User: The target is the bacterial DUF3418 domain-containing protein, or possibly one domain of it: RLEKYSGNPARDAAREADIQELEQMWQEKTDGLVKQGLPVSDDLAAFRWMIEELRVSLFAQELKTPYPVSVKRLLKVWDILNKM

The starting design is a 67-residue minibinder: SEIRAALEPEFKRIFKSMKRLLRLQIKKAAEEDDEDGEEFDLSAEEEEEIFESQRRRYVAYKLAQRQ

This is the structural model for those sequences.
Amino acid sequence: RLEKYSGNPARDAAREADIQELEQMWQEKTDGLVKQGLPVSDDLAAFRWMIEELRVSLFAQELKTPYPVSVKRLLKVWDILNKM
Amino acid sequence: SEIRAALEPEFKRIFKSMKRLLRLQIKKAAEEDDEDGEEFDLSAEEEEEIFESQRRRYVAYKLAQRQ
Repeated sequence: RLEKYSGNPARDAAREADIQELEQMWQEKTDGLVKQGLPVSDDLAAFRWMIEELRVSLFAQELKTPYPVSVKRLLKVWDILNKM
Repeated sequence: SEIRAALEPEFKRIFKSMKRLLRLQIKKAAEEDDEDGEEFDLSAEEEEEIFESQRRRYVAYKLAQRQ
């Protein structure tokens, strides 16, 4: 492929920024739990892994993911996990 | 190998939690008539293949984080 248009550099940068935001949200939540002396739940650990699956979906298409991952879906999962 | 064996039960819990969260998200999105509310069908064989692939990747990921 001449130019990676589907892997458009601007699109890739925006997706990387979205991943970093998700990681920040996870880290802030985790840090808050540690401050309260509370454990990191299996749901929170699962979300961290789901971020890795999103990274695979966006940047390593040859690897399989268990579902159609997306930033939008992960944000919805985050809302459920936090009941915001 | 012993490290891998210790990580297997951990990943099983994480995979179960991931599936539960996805089911809840799909249900909620379907109530909102959202594209992300469409179910995706995996046979038992497909689910097992994905589990094993992710388990190997999870183990590799955790080993890379540890000394």

Where does it sit?

Reply: Its two helices and their connecting loop cover a largely helical site. The target offers acidic Asp42, Asp43 and Glu53, hydrophobic Trp49, Met50 and Val77, a loop bearing Pro66 and Tyr67, and basic Lys72, Arg73 and Lys76. All structures and binding effects here are computed, and none has been tested experimentally.

User: The first step is S17A with D36I. The binder's Ser17 touches target Asp42, and its loop residue Asp36 meets target Lys72 and Arg73 and forms a salt bridge with Lys76. What happens?

Reply: The pair is expected to enhance affinity, so this becomes the working design. Ala17 keeps its contact, while Ile36 lies against all those basic side chains. Their long carbon stems may suit a hydrophobic neighbor, though neither substitution is isolated.

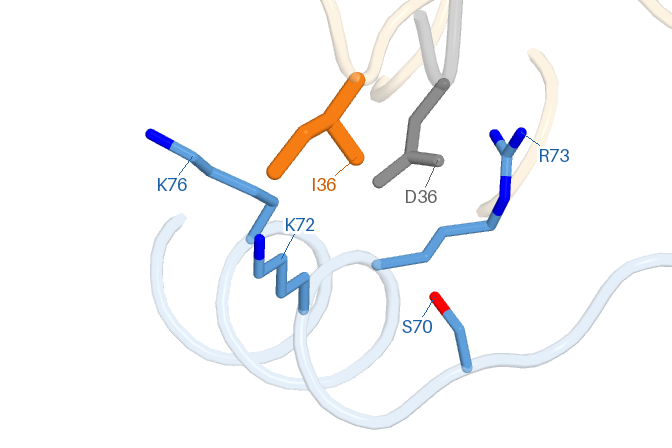
D36I beside target Lys72, Arg73 and Lys76, with the old side chain gray, the new one orange and the target blue. The close-ups each come from a single predicted structure, whose polar contacts are dashed; only those that persist from model to model count as bonds in the text.

User: What about A17S and Y58F? Ala17 touches target Asp42, and Tyr58, in the second helix, rests on target Trp49.

Reply: Predicted affinity hardly moves, and the working design stays. Both contacts persist, suggesting that neither hydroxyl matters much here.

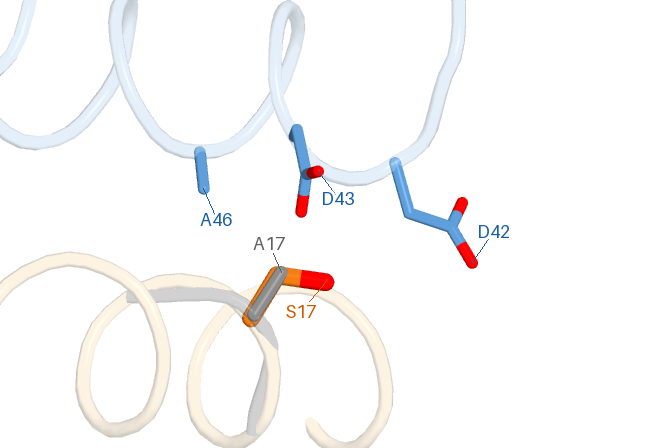
A17S near target Asp42 and Asp43.

User: And I36D with E38V? Ile36 lies along the target's basic patch, and Glu38 grazes target Arg73.

Reply: No real change is expected, so neither is kept. Asp36 makes salt bridges to target Lys72 and Lys76 and a backbone hydrogen bond to Arg73, while Val38 has no lasting contact. Charge pairing may serve about as well as hydrophobic contact.

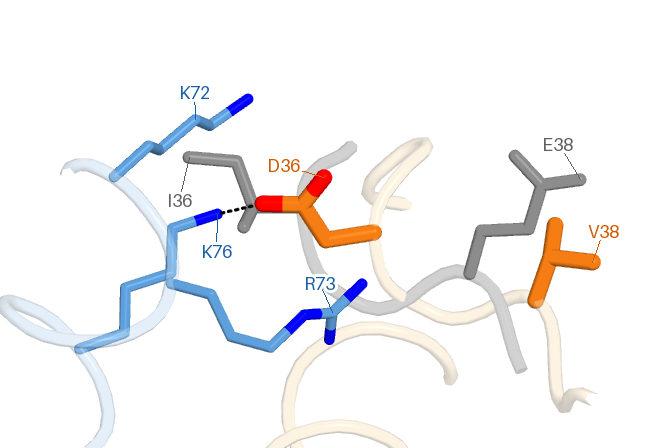
I36D and E38V beside target Lys72, Arg73 and Lys76.

User: Next come Q25Y and Q54M. Gln25, in the first helix, hydrogen-bonds to target Arg73 and touches Lys76, Val77 and Ile80. Gln54 hydrogen-bonds to target Trp49 and Glu53.

Reply: These are expected to reduce affinity sharply. Both residues still touch the target, but their hydrogen bonds vanish, and binder Phe11 leaves target Trp49. The bulky tyrosine may shift the helix, or Gln54's polar contacts may be missed.

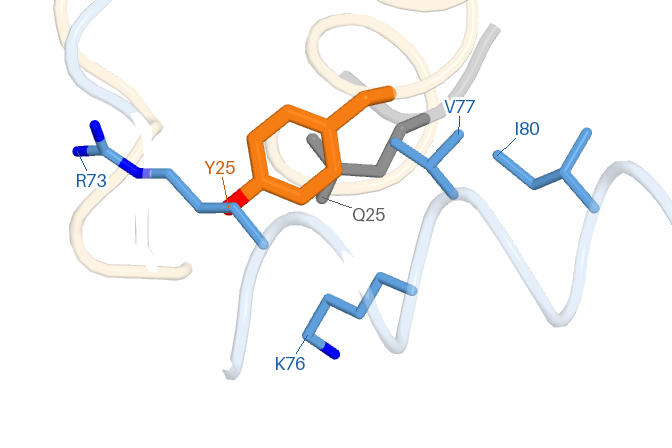
Q25Y among target Arg73, Lys76, Val77 and Ile80.

User: How about F11V and I50V? Phe11 rests on target Trp49, and Ile50 on target Pro66 and Tyr67.

Reply: Expect reduced affinity. Val11 loses the tryptophan, and Val50 trades target Tyr67 for Thr65. Binder Phe15 now reaches target Trp49, but the shorter side chains probably fill these surfaces less well.

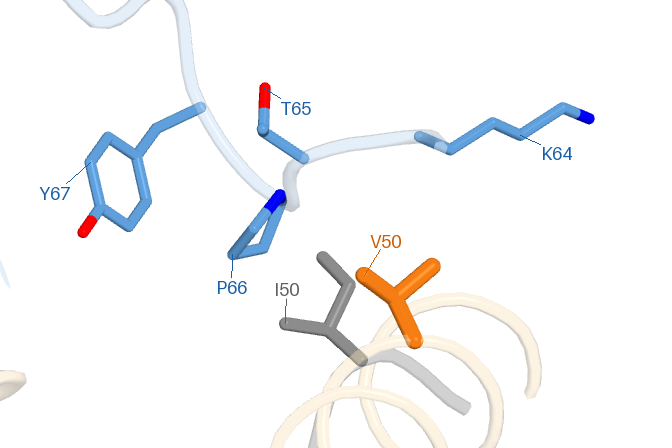
I50V beside target Thr65, Pro66 and Tyr67.

User: Now F11Y, I14T, L22A and Q25I. On the target, Phe11 touches Trp49, Ile14 covers Ala45, Ala46 and Trp49, Leu22 meets Tyr67, and Gln25 hydrogen-bonds to Arg73.

Reply: A large reduction in affinity is predicted. Tyr11 and Ala22 keep their partners, but Thr14 loses target Trp49, and Ile25 moves toward target Met50 and Tyr67. Binder Arg13 also loses its salt bridge to target Asp42, suggesting the helix has shifted.

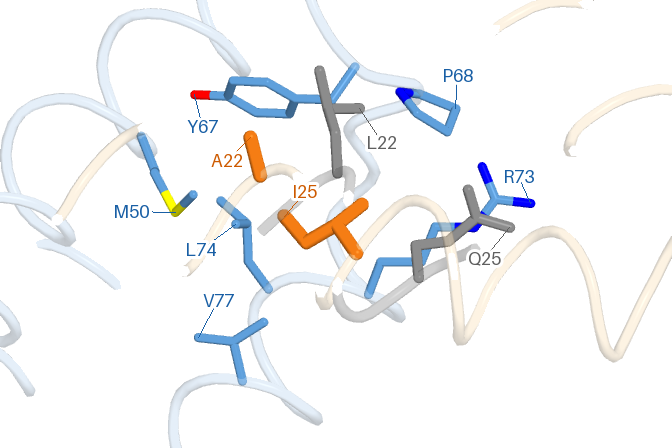
Q25I and L22A near target Met50, Tyr67 and Arg73, with the old binder laid onto the new pose.

User: What of L21F and R57L? Leu21 nestles among target Asp43, Met50 and Val77. Arg57 lies on target Trp49 and pairs with Glu53.

Reply: Affinity is expected to fall steeply, and the binder cannot be placed reliably, so new contacts are unknown. Phenylalanine may crowd the pocket, and leucine cannot form the salt bridge.

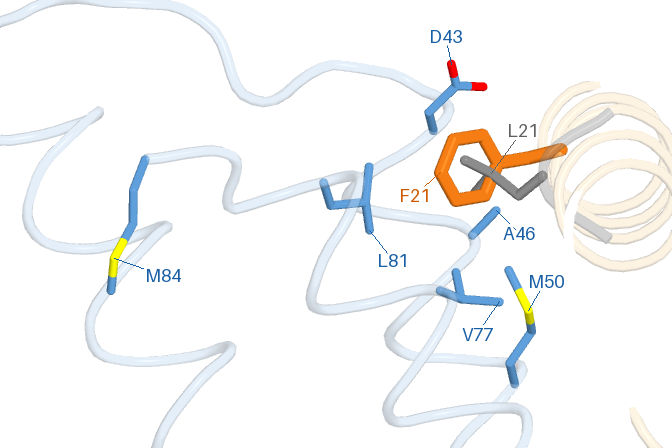
L21F near target Asp43, Met50 and Val77.

User: Then A17S, Q25A, I36D and E52K? Ala17 touches target Asp42, Gln25 spans target Arg73 to Ile80, Ile36 lies on the basic patch, and binder Glu52 has no stable partner.

Reply: This combination is expected to enhance affinity and becomes the working design. Ser17 hydrogen-bonds to target Asp43, Asp36 pairs with target Arg73, Ala25 touches only target Lys76, and Lys52 stays off the interface. Binder Leu21 now reaches target Leu81, so the small alanine may let the helix settle closer. A17S and I36D were each part of a neutral step, which points toward Q25A or E52K without separating them.

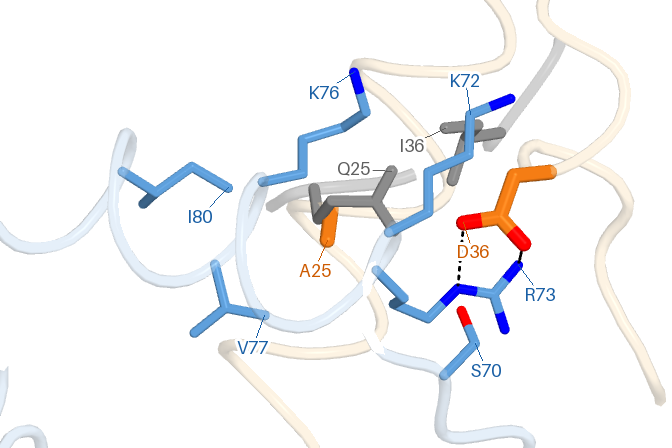
Q25A and I36D near target Lys72, Arg73, Lys76 and Val77.

User: What follows from R13E, A25P, D36H and L42P? Arg13 pairs with target Asp42, Ala25 touches target Lys76, Asp36 pairs with target Arg73, and Leu42 rests on target Tyr67.

Reply: Together they are expected to reduce affinity greatly. Glu13 puts negative charge beside target Asp42, and the other new residues lose contact. Repulsion and a helix-distorting proline at 25 are both plausible causes.

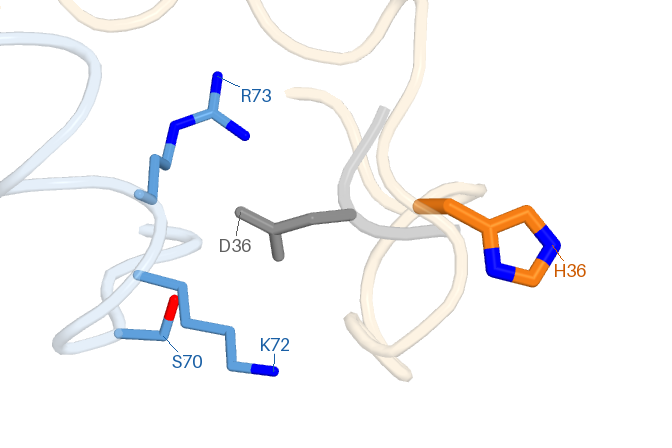
D36H near target Ser70, Lys72 and Arg73.

User: And I14V, F15H, S17D and E38V? Ile14 covers target Ala45, Ala46 and Trp49, Phe15 meets target Tyr67, Ser17 hydrogen-bonds to target Asp43, and Glu38 skims target Arg73.

Reply: The prediction is reduced affinity. Val38 gains a backbone hydrogen bond to target Arg73, but Val14 loses target Ala45 and His15 loses its contact. Asp17 faces target Asp42 and Asp43, where like charges probably repel, and binder Arg13's salt bridge disappears.

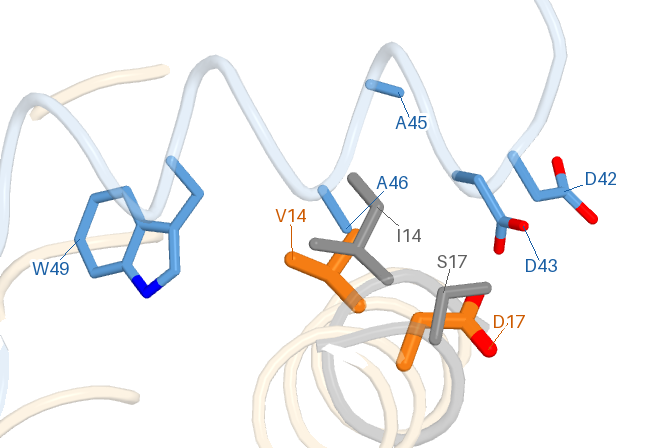
S17D and I14V near target Asp42, Asp43, Ala46 and Trp49.

User: How do M18Q and I26A fare? Met18 touches target Met50 and Tyr67, and Ile26 touches target Arg73.

Reply: Affinity is expected to stay about level, leaving the working design unchanged. Gln18 keeps the same partners, perhaps because its length resembles methionine's, while Ala26 only brushes the arginine.

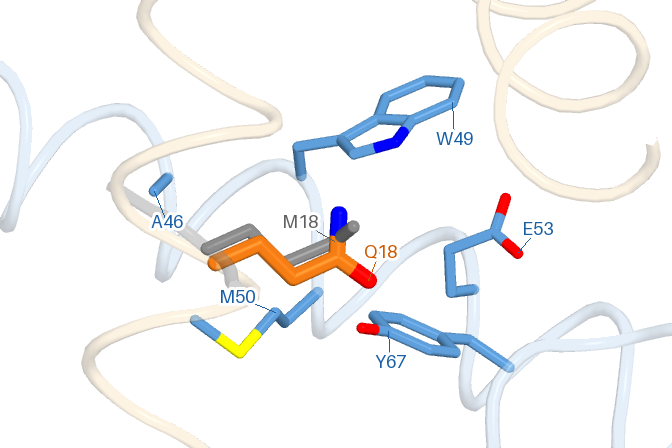
M18Q between target Met50 and Tyr67.

User: Consider F11A and L24I. Phe11 sits against target Trp49, and Leu24 against target Ile80.

Reply: Here the expected loss of affinity is large. Ile24 keeps its contact, but both Ala11 and binder Ile14 come away from target Trp49. The missing aromatic ring is the likelier cause, though it is not tested alone.

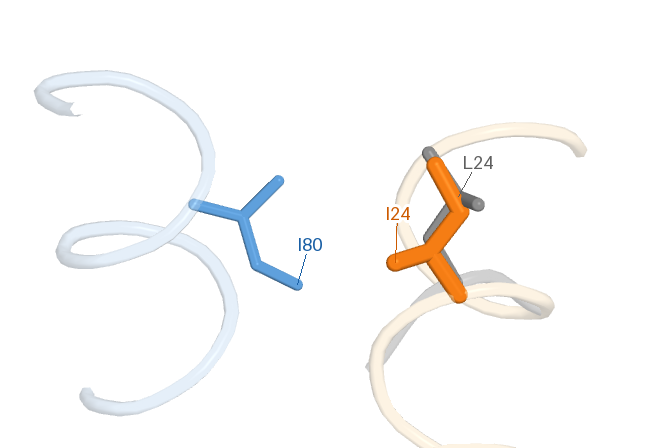
L24I beside target Ile80.

User: What about F11V, I26F, I50V and Q54K? On the target, Phe11 meets Trp49, Ile26 meets Arg73, Ile50 covers Pro66 and Tyr67, and Gln54 hydrogen-bonds to Trp49 and Glu53.

Reply: Much reduced affinity is predicted. Phe26 keeps its contact and Lys54 forms a salt bridge with target Glu53, but Val11 and Lys54 lose target Trp49, and Val50 loses target Tyr67. The new charge pair apparently cannot offset thinner coverage of those rings.

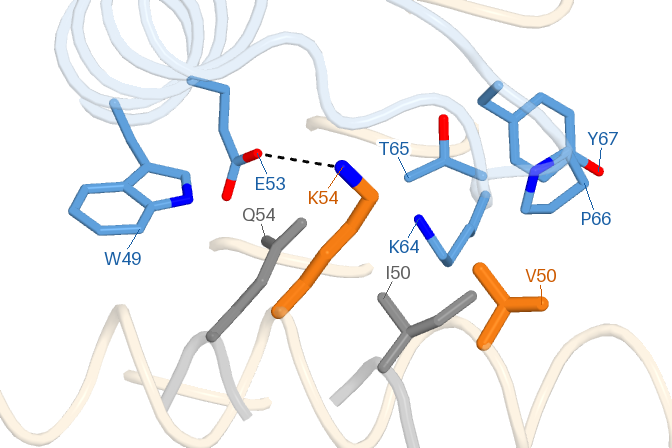
Q54K and I50V near target Trp49, Glu53, Pro66 and Tyr67.

User: Next are F11V, R20M, F40Y and Y61L. Besides Phe11 on target Trp49, Arg20 pairs with target Asp43, and Phe40 touches target Pro68. Tyr61 hydrogen-bonds to target Arg48 and touches Trp49 and Glu52.

Reply: This set, too, is expected to reduce affinity markedly. Tyr40 keeps its partner, but Val11 loses contact, Met20 gives up the salt bridge, and Leu61 retains only target Trp49. Both the polar and aromatic losses may contribute.

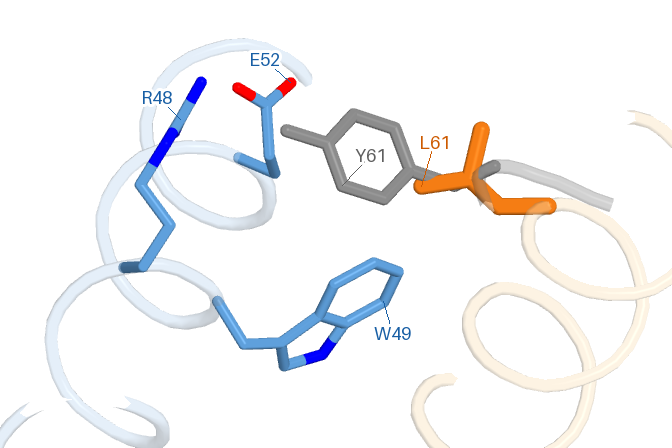
Y61L beside target Arg48, Trp49 and Glu52.

User: And I14E, L42F, E47P and R57F? Ile14 and Arg57 both touch target Trp49, with Arg57 also pairing with Glu53. Leu42 touches target Tyr67, and Glu47 hydrogen-bonds to it.

Reply: Predicted affinity drops heavily, and no trustworthy binding arrangement emerges. Contacts therefore cannot explain it, though a charge on the hydrophobic face, a helical proline or the lost arginine could each be responsible.

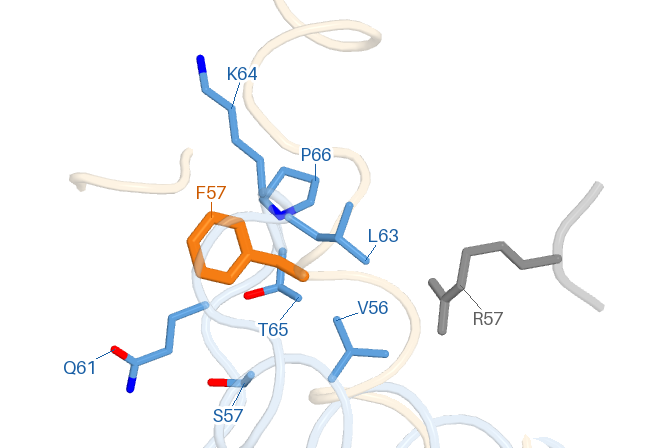
R57F near target Val56, Thr65 and Pro66, with the variant laid onto the earlier design's pose.

User: What do F15L, L21I, R57K and Y61A do? Phe15 meets target Tyr67, and Leu21 reaches target Asp43, Met50, Val77 and Leu81. Arg57 and Tyr61 lie on target Trp49, bonding to Glu53 and Arg48 respectively.

Reply: Although mostly conservative, they are expected to reduce affinity substantially. Leu15 holds its contact, Ile21 no longer reaches target Leu81, and Lys57 and Ala61 lose their partners. Positive charge alone may not replace arginine's flat guanidinium group.

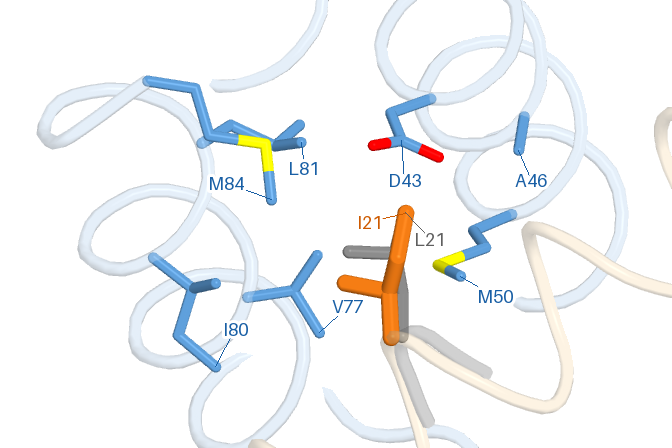
L21I among target Met50, Val77 and Leu81.

User: And L21R with R57H, replacing that same pocket leucine and the arginine paired with target Glu53?

Reply: A severe reduction in affinity is expected, with the binder's placement left uncertain. Arg21 would likely bury a charge among hydrophobic residues, and histidine is shorter than arginine and mostly neutral.

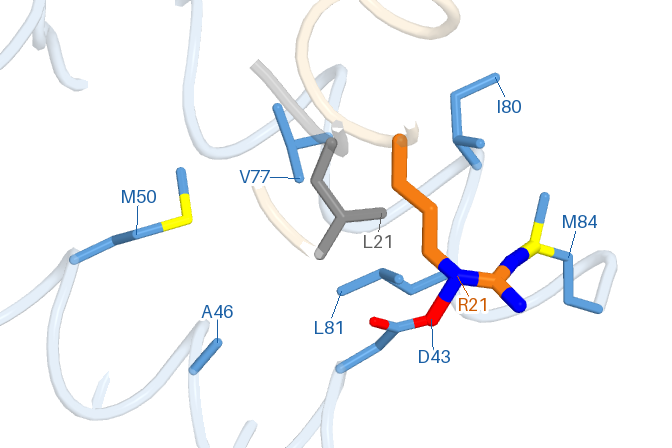
L21R near target Asp43, Met50, Val77 and Leu81.

User: Which design comes out best overall?

Reply: The working design from the eighth step: SEIRAALEPEFKRIFKSMKRLLRLAIKKAAEEDDEDGEEFDLSAEEEEEIFKSQRRRYVAYKLAQRQ

With Ser17 and Asp36 restored, it differs from the start only by Q25A and E52K. Its modeled interface is confident, and its expected affinity is greatly enhanced.

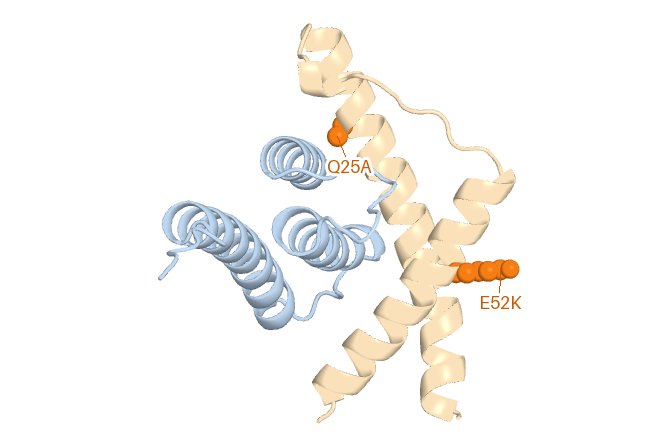
The final complex, with the target pale blue, the binder pale orange and side chains that differ from the start as orange spheres.

User: So what does this target want from a binder?

Reply: Since substitutions came in groups, individual roles are inferences. The predictions favor surrounding target Trp49 with binder Phe11, Ile14, Gln54, Arg57 and Tyr61, which combine broad nonpolar surfaces with polar links to target Arg48 and Glu53. They favor binder Leu21 in the pocket at target Met50, Val77 and Leu81, a small alanine at binder position 25, and hydrophobic residues such as binder Phe15 and Ile50 against target Tyr67. Binder Arg13 and Arg20 complement target Asp42 and Asp43.

There appears to be latitude in the binder for serine or alanine at 17, methionine or glutamine at 18, aspartate or isoleucine at 36, and either tyrosine or phenylalanine at 58. The predictions disfavor acids at 13 or 17, small residues at 11, bulky residues or proline at 25, and replacing Leu21 or Arg57.